A nanobody against a bacterial pleckstrin homology domain-containing protein

The starting design is a nanobody of 122 residues that sits against several loops and two strands of its target, a pleckstrin homology domain-containing protein from Microbacteriaceae. It uses its framework as well as its CDRs to do so. Every structure and outcome here is computed, so effects on binding are reasonable guesses and not measurements.

Target: MAQITRDGSDAVVTLSVFEKVEGLLASTRFSLSNVTSVEVLDDAHEQIKGWGRDFKLAGRYVPDTTAVGTFRNGEERGITLALVHSDTPRGLRIELSGEPYSRVVIGLADPETTKAEVFDD

Starting design: QVQLQESGGGLVQAGGSLRLSCAVSGSFFSILGTGWYRQAPGKQREFVASINSGGSINYRDSVKGRFTISRDNAKNTVYLQMNSLKPEDTAVYYCNAVVYRYDSNGPVADYWGQGTQVTVSS

Co-folded model of the target and the binder:
């Protein structure tokens, strides 16, 4: 299961081997100064529901179960890194500017703690 | 490094046709998806059509049935066949490619062409 941690002025998204293979992904890093918002999600699957099949670029999408991969942001410019599993429906939506991904949607067991530890002062 | 080169734009009368091409060149990458966006003067850039690595195609509703996206994997080229053109299709059309790069810690990258003008006169 993917994790997100702080390394100085960066956030680091560390993926499991399964997620890397399943999603055609690598662990990634982005500058905290490029974060425009961070929101706690009660149901991370809802962020991708309805458009995930139509806009999947690579990886796995199973409605309400799994979204692991790279997705276009619907009609708008930008791409989303999704790391959402059936057993972690809660998570974070991280909006970015100036990074390859414009959005990260990540399932987490304790998104409030992770938000505070990585993104708060 | 990845480069996109667009061609095929121009001036055409309403009801006419154009075919846009976008060649994707470079080394050490896999294409995750390609597509076309457009931007008319005073408007935001909008999605037109895409095709992903698995061959799934998506279109903006207003172009369905008139535009066809296709690709030639041997040439890393994506095409947009535009039929039954309307004045409201007038815009700069941009090719987009999302690639997985093999070369470092930032494996996904989003590349854009310089744009090609399509003008549909009434």
């Amino acid at each position: 299961m993917a994790q997100i941690t702080r390394d100085g002025s960066d956030a680091v998204v560390t993926l499991s081997v399964f997620e890397k293979v399943e999603g055609l992904l690598a662990s990634t890093r982005f500058s905290l100064s490029n974060v425009t918002s961070v929101e706690v999600l009660d149901d991370a699957h809802e962020q991708i529901k309805g458009w995930g099949r139509d806009f999947k670029l690579a990886g796995r999408y199973v409605p309400d179960t799994t979204a692991v991969g790279t997705f276009r942001n619907g009609e708008e410019r930008g791409i989303t890194l999704a790391l959402v599993h059936s057993d972690t429906p809660r998570g974070l939506r991280i909006e970015l500017s100036g990074e390859p991904y414009s959005r990260v949607v990540i399932g987490l067991a304790d998104p409030e703690t992770t938000k505070a530890e990585v993104f708060d002062d | 490094q990845v480069q996109l080169q667009e061609s095929g734009g121009g001036l055409v009368q309403a009801g006419g046709s154009l075919r846009l091409s976008c060649a994707v060149s470079g080394s050490f990458f896999s294409i995750l998806g390609t597509g076309w966006y457009r931007q008319a003067p005073g408007k935001q850039r909008e999605f037109v059509a895409s095709i992903n690595s698995g061959g799934s195609i998506n279109y903006r509703d207003s172009v369905k049935g008139r535009f066809t996206i296709s690709r030639d994997n041997a040439k890393n080229t994506v095409y947009l066949q535009m039929n039954s053109l309307k004045p409201e299709d007038t815009a700069v059309y941009y090719c987009n490619a999302v690639v997985y790069r093999y070369d470092s810690n930032g494996p996904v990258a989003d590349y854009w062409g310089q744009g090609t003008q399509v003008t549909v006169s009434s």

Residues are numbered sequentially along each chain, with no antibody numbering scheme. The binder's Y37 and N96 hydrogen bond to the target's R72, and its R60 forms a salt bridge with E75. Framework F47 rests on the target's F55 and E75, while W112 lies against R77, with the like-charged binder R45 nearby. In CDR2, N52 and S53 hydrogen bond to the target backbone at K56 and L57. In CDR3, V98 covers the target's L57 and I79, P107 meets A26, and V108 meets Y101. All mutations are in the binder, and each step is made on the current lead, the best design up to that point.

Step 1 combines G33M and T34H in CDR1 with N58W in CDR2, and is predicted to hinder binding. Originally G33 grazes the target's L57 and R72, T34 grazes R72, and N58 lightly touches D54 and F55. The variant cannot be placed on the target with confidence. All three replacements are larger, so crowding is plausible, but none can be singled out. The starting design remains the lead.

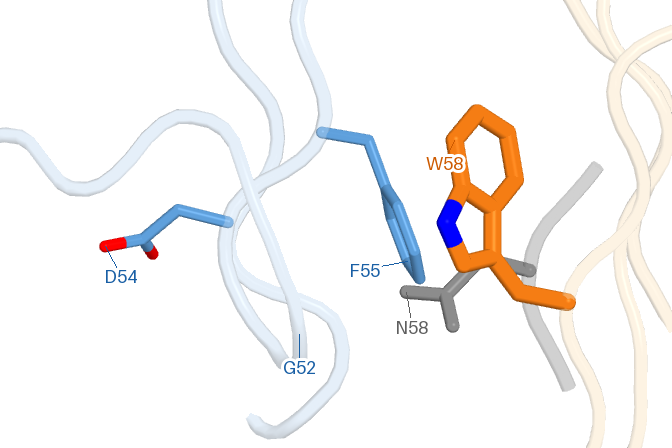
N58W is shown near the target's G52, D54 and F55, with the old side chain in gray, the new one in orange and target residues in blue. Here and below, any dashes link polar atoms that lie close in one sampled model; a bond that most other predictions lack is treated as absent in the text.

Step 2 makes L32R and G35D in CDR1, and the modelled hold on the target is far looser than the current lead's. L32 sits at the edge of the target's L57, A58 and T70, and G35 just reaches R72. No reliable pose emerges after the change. A charge may be unwelcome on the largely nonpolar patch, or position 35 may lack room for a side chain. Both mutations are dropped.

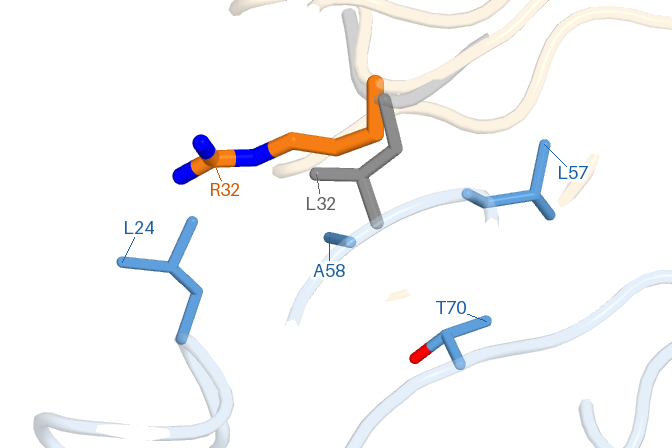
L32R is overlaid on the earlier design's pose, beside the target's L24, L57, A58 and T70.

Step 3, A109G in CDR3, gives a stronger predicted binder than the current lead. Neither alanine nor glycine makes steady contact with the target, so contacts do not explain the gain. Glycine may let the loop settle more easily. A109G is carried forward.

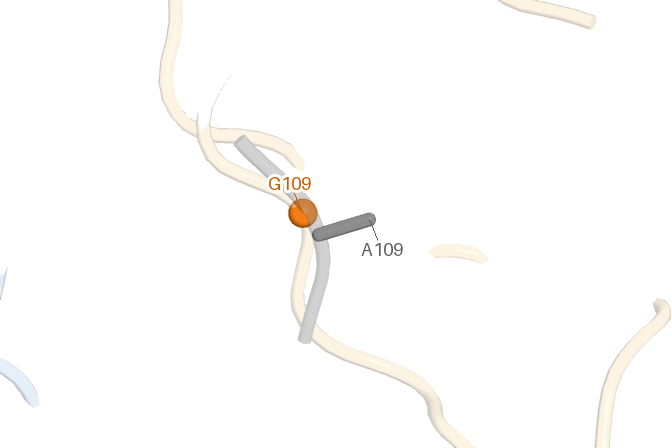
A109G is shown with no target residue close enough to draw.

Step 4 pairs G33E in CDR1 with P107N in CDR3, and is computed to be harmful to binding. E33 packs against the target's L57 and forms salt bridges with R72 and R77. N107 keeps proline's contact with A26, adds L25, and hydrogen bonds to Y101 and the A26 backbone. However, the pose shifts. Although binder Y37 gains contact with R77, the T34 backbone bond to R72, the F47 contact with E75 and the R60 salt bridge to E75 all disappear. The new interactions seem not to repay those losses, and the lead is unchanged.

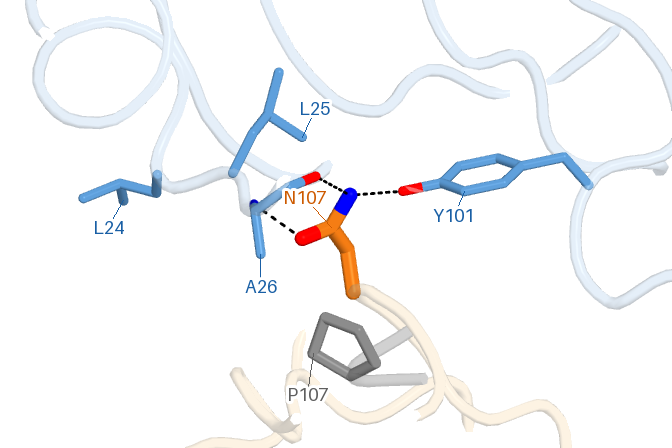
P107N is shown with the target's L24, L25, A26 and Y101.

Step 5 makes T34Y in CDR1 and P107M in CDR3, which together are expected to help binding. Y34 keeps the backbone hydrogen bond that threonine made to the target's R72. M107 gives up proline's packing on A26 and only brushes S27, while binder L32 now settles against L57. That closer fit may contribute, but the mutated side chains show no obvious gain of their own. Both join the lead.

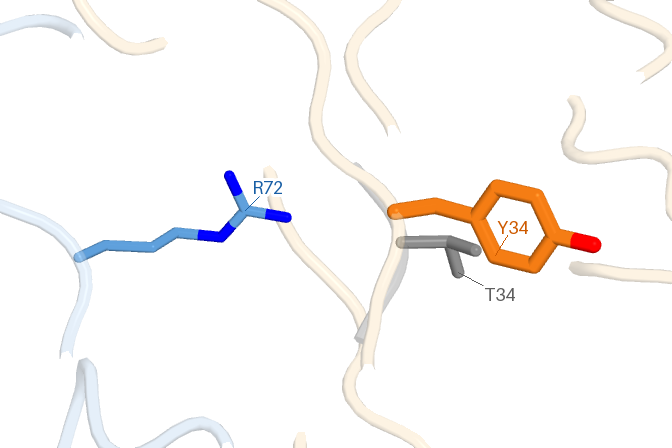
T34Y is shown beside the target's R72.

Step 6 makes M107N and D110N in CDR3, and the predicted hold is neither firmer nor looser than the current lead's. N107 replaces a slight contact with the target's S27 by packing on L25 and A26 and bonding to the L24 backbone. N110 rests on I79, as aspartate did. Meanwhile binder Y100 loses its own bond to the L24 backbone, and L32 loses its packing on L57. Gains and losses appear to cancel, and the lead stays as it is.

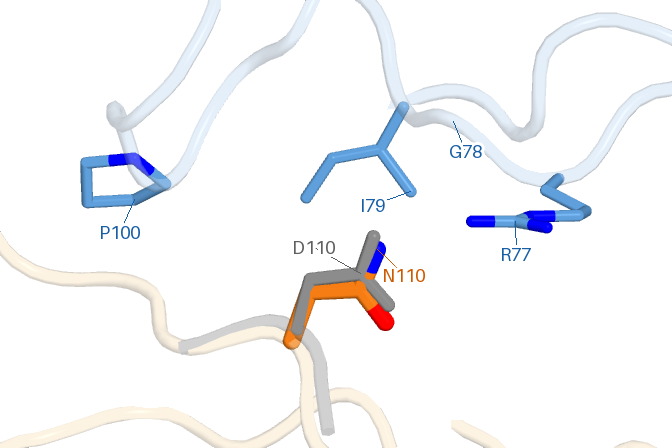
D110N is shown with the target's R77, G78, I79 and P100.

Step 7 combines L32I in CDR1, S50G in CDR2 and D110N in CDR3, and models as a stronger binder than the current lead. Where leucine packed only on the target's L57, the branched I32 also covers A58 and T70. G50 gives up serine's faint contact with R72. N110 stays on I79 and adds a hydrogen bond to the R77 backbone. The framework also engages the same target loop, with Y37 bonding to the G74 backbone and the F47 backbone bonding to E75. This step alone cannot divide the credit, and all three mutations are kept.

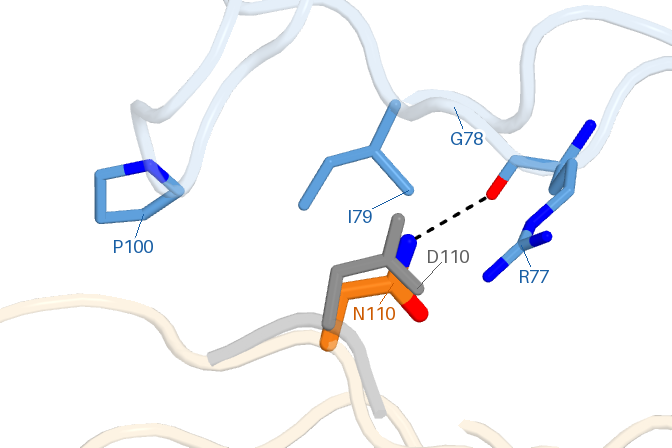
D110N is shown among the target's R77, G78, I79 and P100.

Step 8 is the single reversion N110D, which is predicted to be harmful. D110 still packs on the target's I79 and gains a salt bridge to R72, and binder Y100 gains a bond to T70. The bond to the R77 backbone is lost, along with those from binder Y34 to R72, Y37 to G74 and F47 to E75. Asparagine's amide can donate a hydrogen bond where aspartate's carboxylate cannot, and in this background that seems worth more than a charge pair. The lead keeps N110.

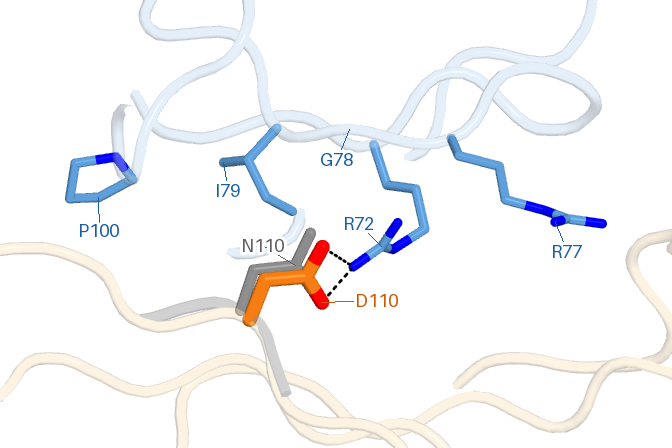
N110D is shown with the target's R72, R77, G78, I79 and P100.

Step 9, N58D in CDR2, is expected to hinder binding severely. N58 lies against the target's D54, whereas D58 lies against F55. Binder N52 also picks up F55, and F47 leaves it for R72. A likely reading is that the new negative charge is repelled by D54 and disturbs the aromatic packing next door. N58 stays.

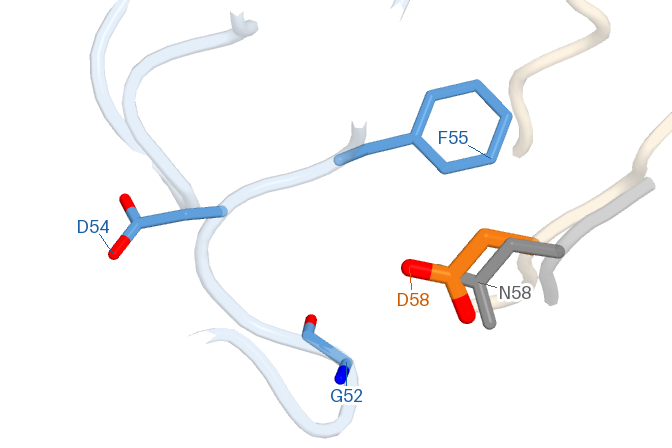
N58D is shown near the target's G52, D54 and F55.

Step 10 makes G35T in CDR1 and V108W in CDR3, and the computed hold is far looser than the current lead's. In the lead, G35 is just within reach of the target's R72, and V108 nestles among I79, P100 and Y101. The variant has no dependable pose. Either enlargement could overfill a tight space, and neither is kept.

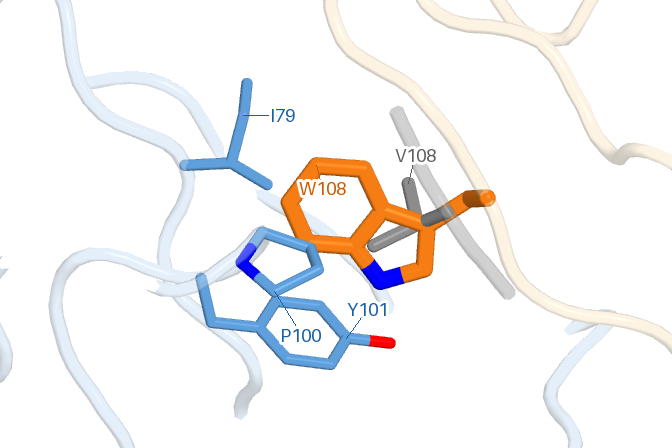
V108W is shown with the target's I79, P100 and Y101.

Step 11, V108T with N110L in CDR3, gives a much weaker predicted binder than the current lead. Again the placement is too uncertain to read new contacts. Threonine brings a hydroxyl to valine's hydrophobic site among the target's I79, P100 and Y101, and leucine cannot make asparagine's side-chain hydrogen bonds near R77. Either mismatch could be responsible, and both mutations are set aside.

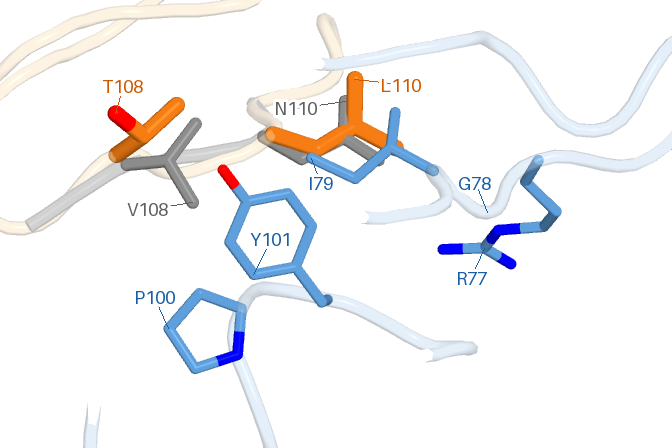
V108T and N110L are overlaid on the earlier design's pose, with the target's R77, G78, I79, P100 and Y101.

Step 12 pairs S53R in CDR2 with G106L in CDR3, and is modelled as beneficial. R53 loses serine's side-chain bond to the target's L57 backbone but keeps the bond between the two backbones, and its long side chain reaches L24. L106 packs on A26, which glycine only skimmed, and binder Y100 gains a hydrogen bond to T70. Both mutations add coverage of the target loop bearing L24 and A26, which may explain the gain. The pair enters the lead.

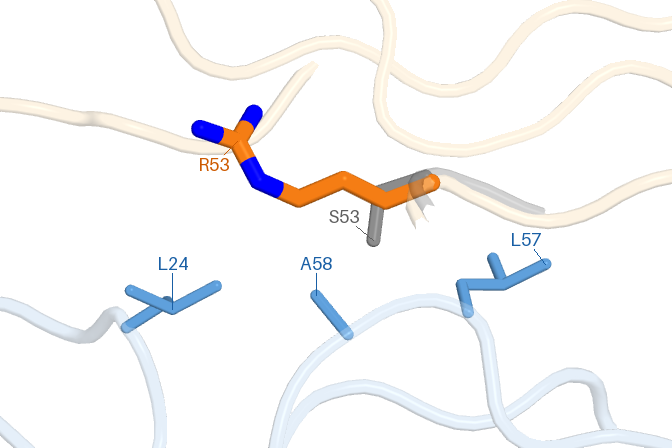
S53R is shown with the target's L24, L57 and A58.

Step 13, N52V in CDR2, is predicted to hinder binding greatly. Valine still packs on the target's L57 but cannot make asparagine's hydrogen bond to the K56 backbone. Binder I32 loses A58 and R53 loses L24, while Y37 switches its bond from G74 to R72 and N58 gains one to the D54 backbone. The spread of changes suggests that N52 helps set the position of the whole binder, and it is retained.

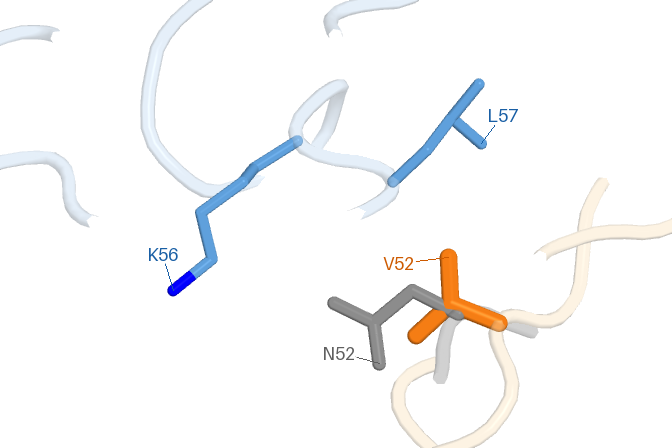
N52V is shown beside the target's K56 and L57.

Step 14 reverts three positions with I32L, R53S and N110D, and the expected hold is looser than the current lead's. L32 only skims the target's L57, A58 and T70. S53 loses both the L24 contact and the backbone bond to L57, and D110 is left brushing G78, I79 and P100. Binder F47 gains packing on E75, but Y100 loses its bond to T70. The result agrees with step 8, though it does not isolate position 32 or 53. The lead is unchanged.

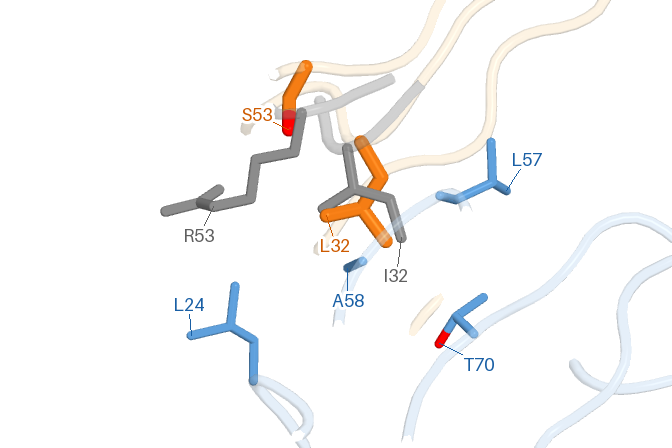
I32L and R53S are shown with the target's L24, L57, A58 and T70.

Step 15, G33H in CDR1 with N58Q in CDR2, gives a weaker predicted binder than the current lead. H33 packs on the target's L57, which glycine hardly reached, and Q58 rests on D54 as asparagine did. Binder F47 gains contact with R72, but I32 loses L57 and T70, and Y34 loses its backbone bond to R72. Histidine may be displacing its neighbors, although glutamine could share the blame. Neither is kept.

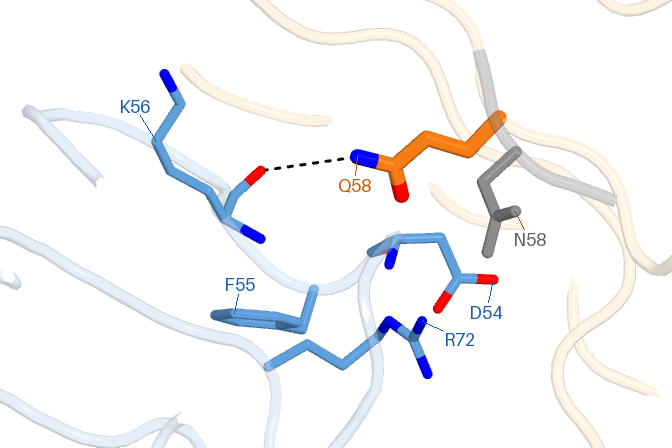
N58Q is shown with the target's D54, F55, K56 and R72.

The best design overall is the one from step 12. It carries L32I, T34Y, S50G, S53R, G106L, P107M, A109G and D110N, has a confidently modelled interface, and is predicted to bind far better than the start.

Final design: QVQLQESGGGLVQAGGSLRLSCAVSGSFFSIIGYGWYRQAPGKQREFVAGINRGGSINYRDSVKGRFTISRDNAKNTVYLQMNSLKPEDTAVYYCNAVVYRYDSNLMVGNYWGQGTQVTVSS

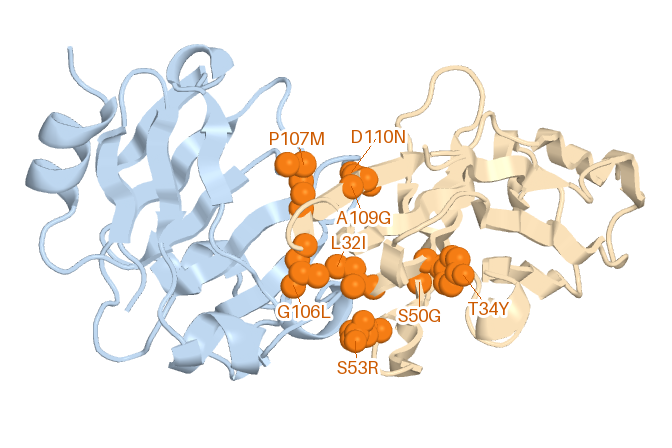
The whole final complex is shown with the target in pale blue, the binder in pale orange and the side chains that differ from the start as orange spheres.

On this target, the predictions favor close nonpolar packing held in place by neutral hydrogen bond partners. The packing comes from binder I32 on the target's L57, A58 and T70, V98 on L57 and I79, and V108 among I79, P100 and Y101. L106 and the long side chain of R53 extend it to A26 and L24. The best-supported polar choices, each tested by a single mutation, are asparagine at binder position 52 for the K56 backbone, at 110 for the R77 backbone, and at 58 beside D54. The final model also relies on untested residues, with binder F47 on F55, R60 paired with E75, W112 on R77, and Y37 and N96 around R72.

The predictions argue against aspartate at binder positions 58 and 110 and against valine at 52. They also suggest keeping glycine at 33 and 35 and valine at 108, although every replacement there came with other mutations. Glycine is favored over alanine at 109 despite making no steady contact. The target's arginines invite acidic partners, but both variants that gain a salt bridge to R72 lose established contacts and are predicted to bind less well.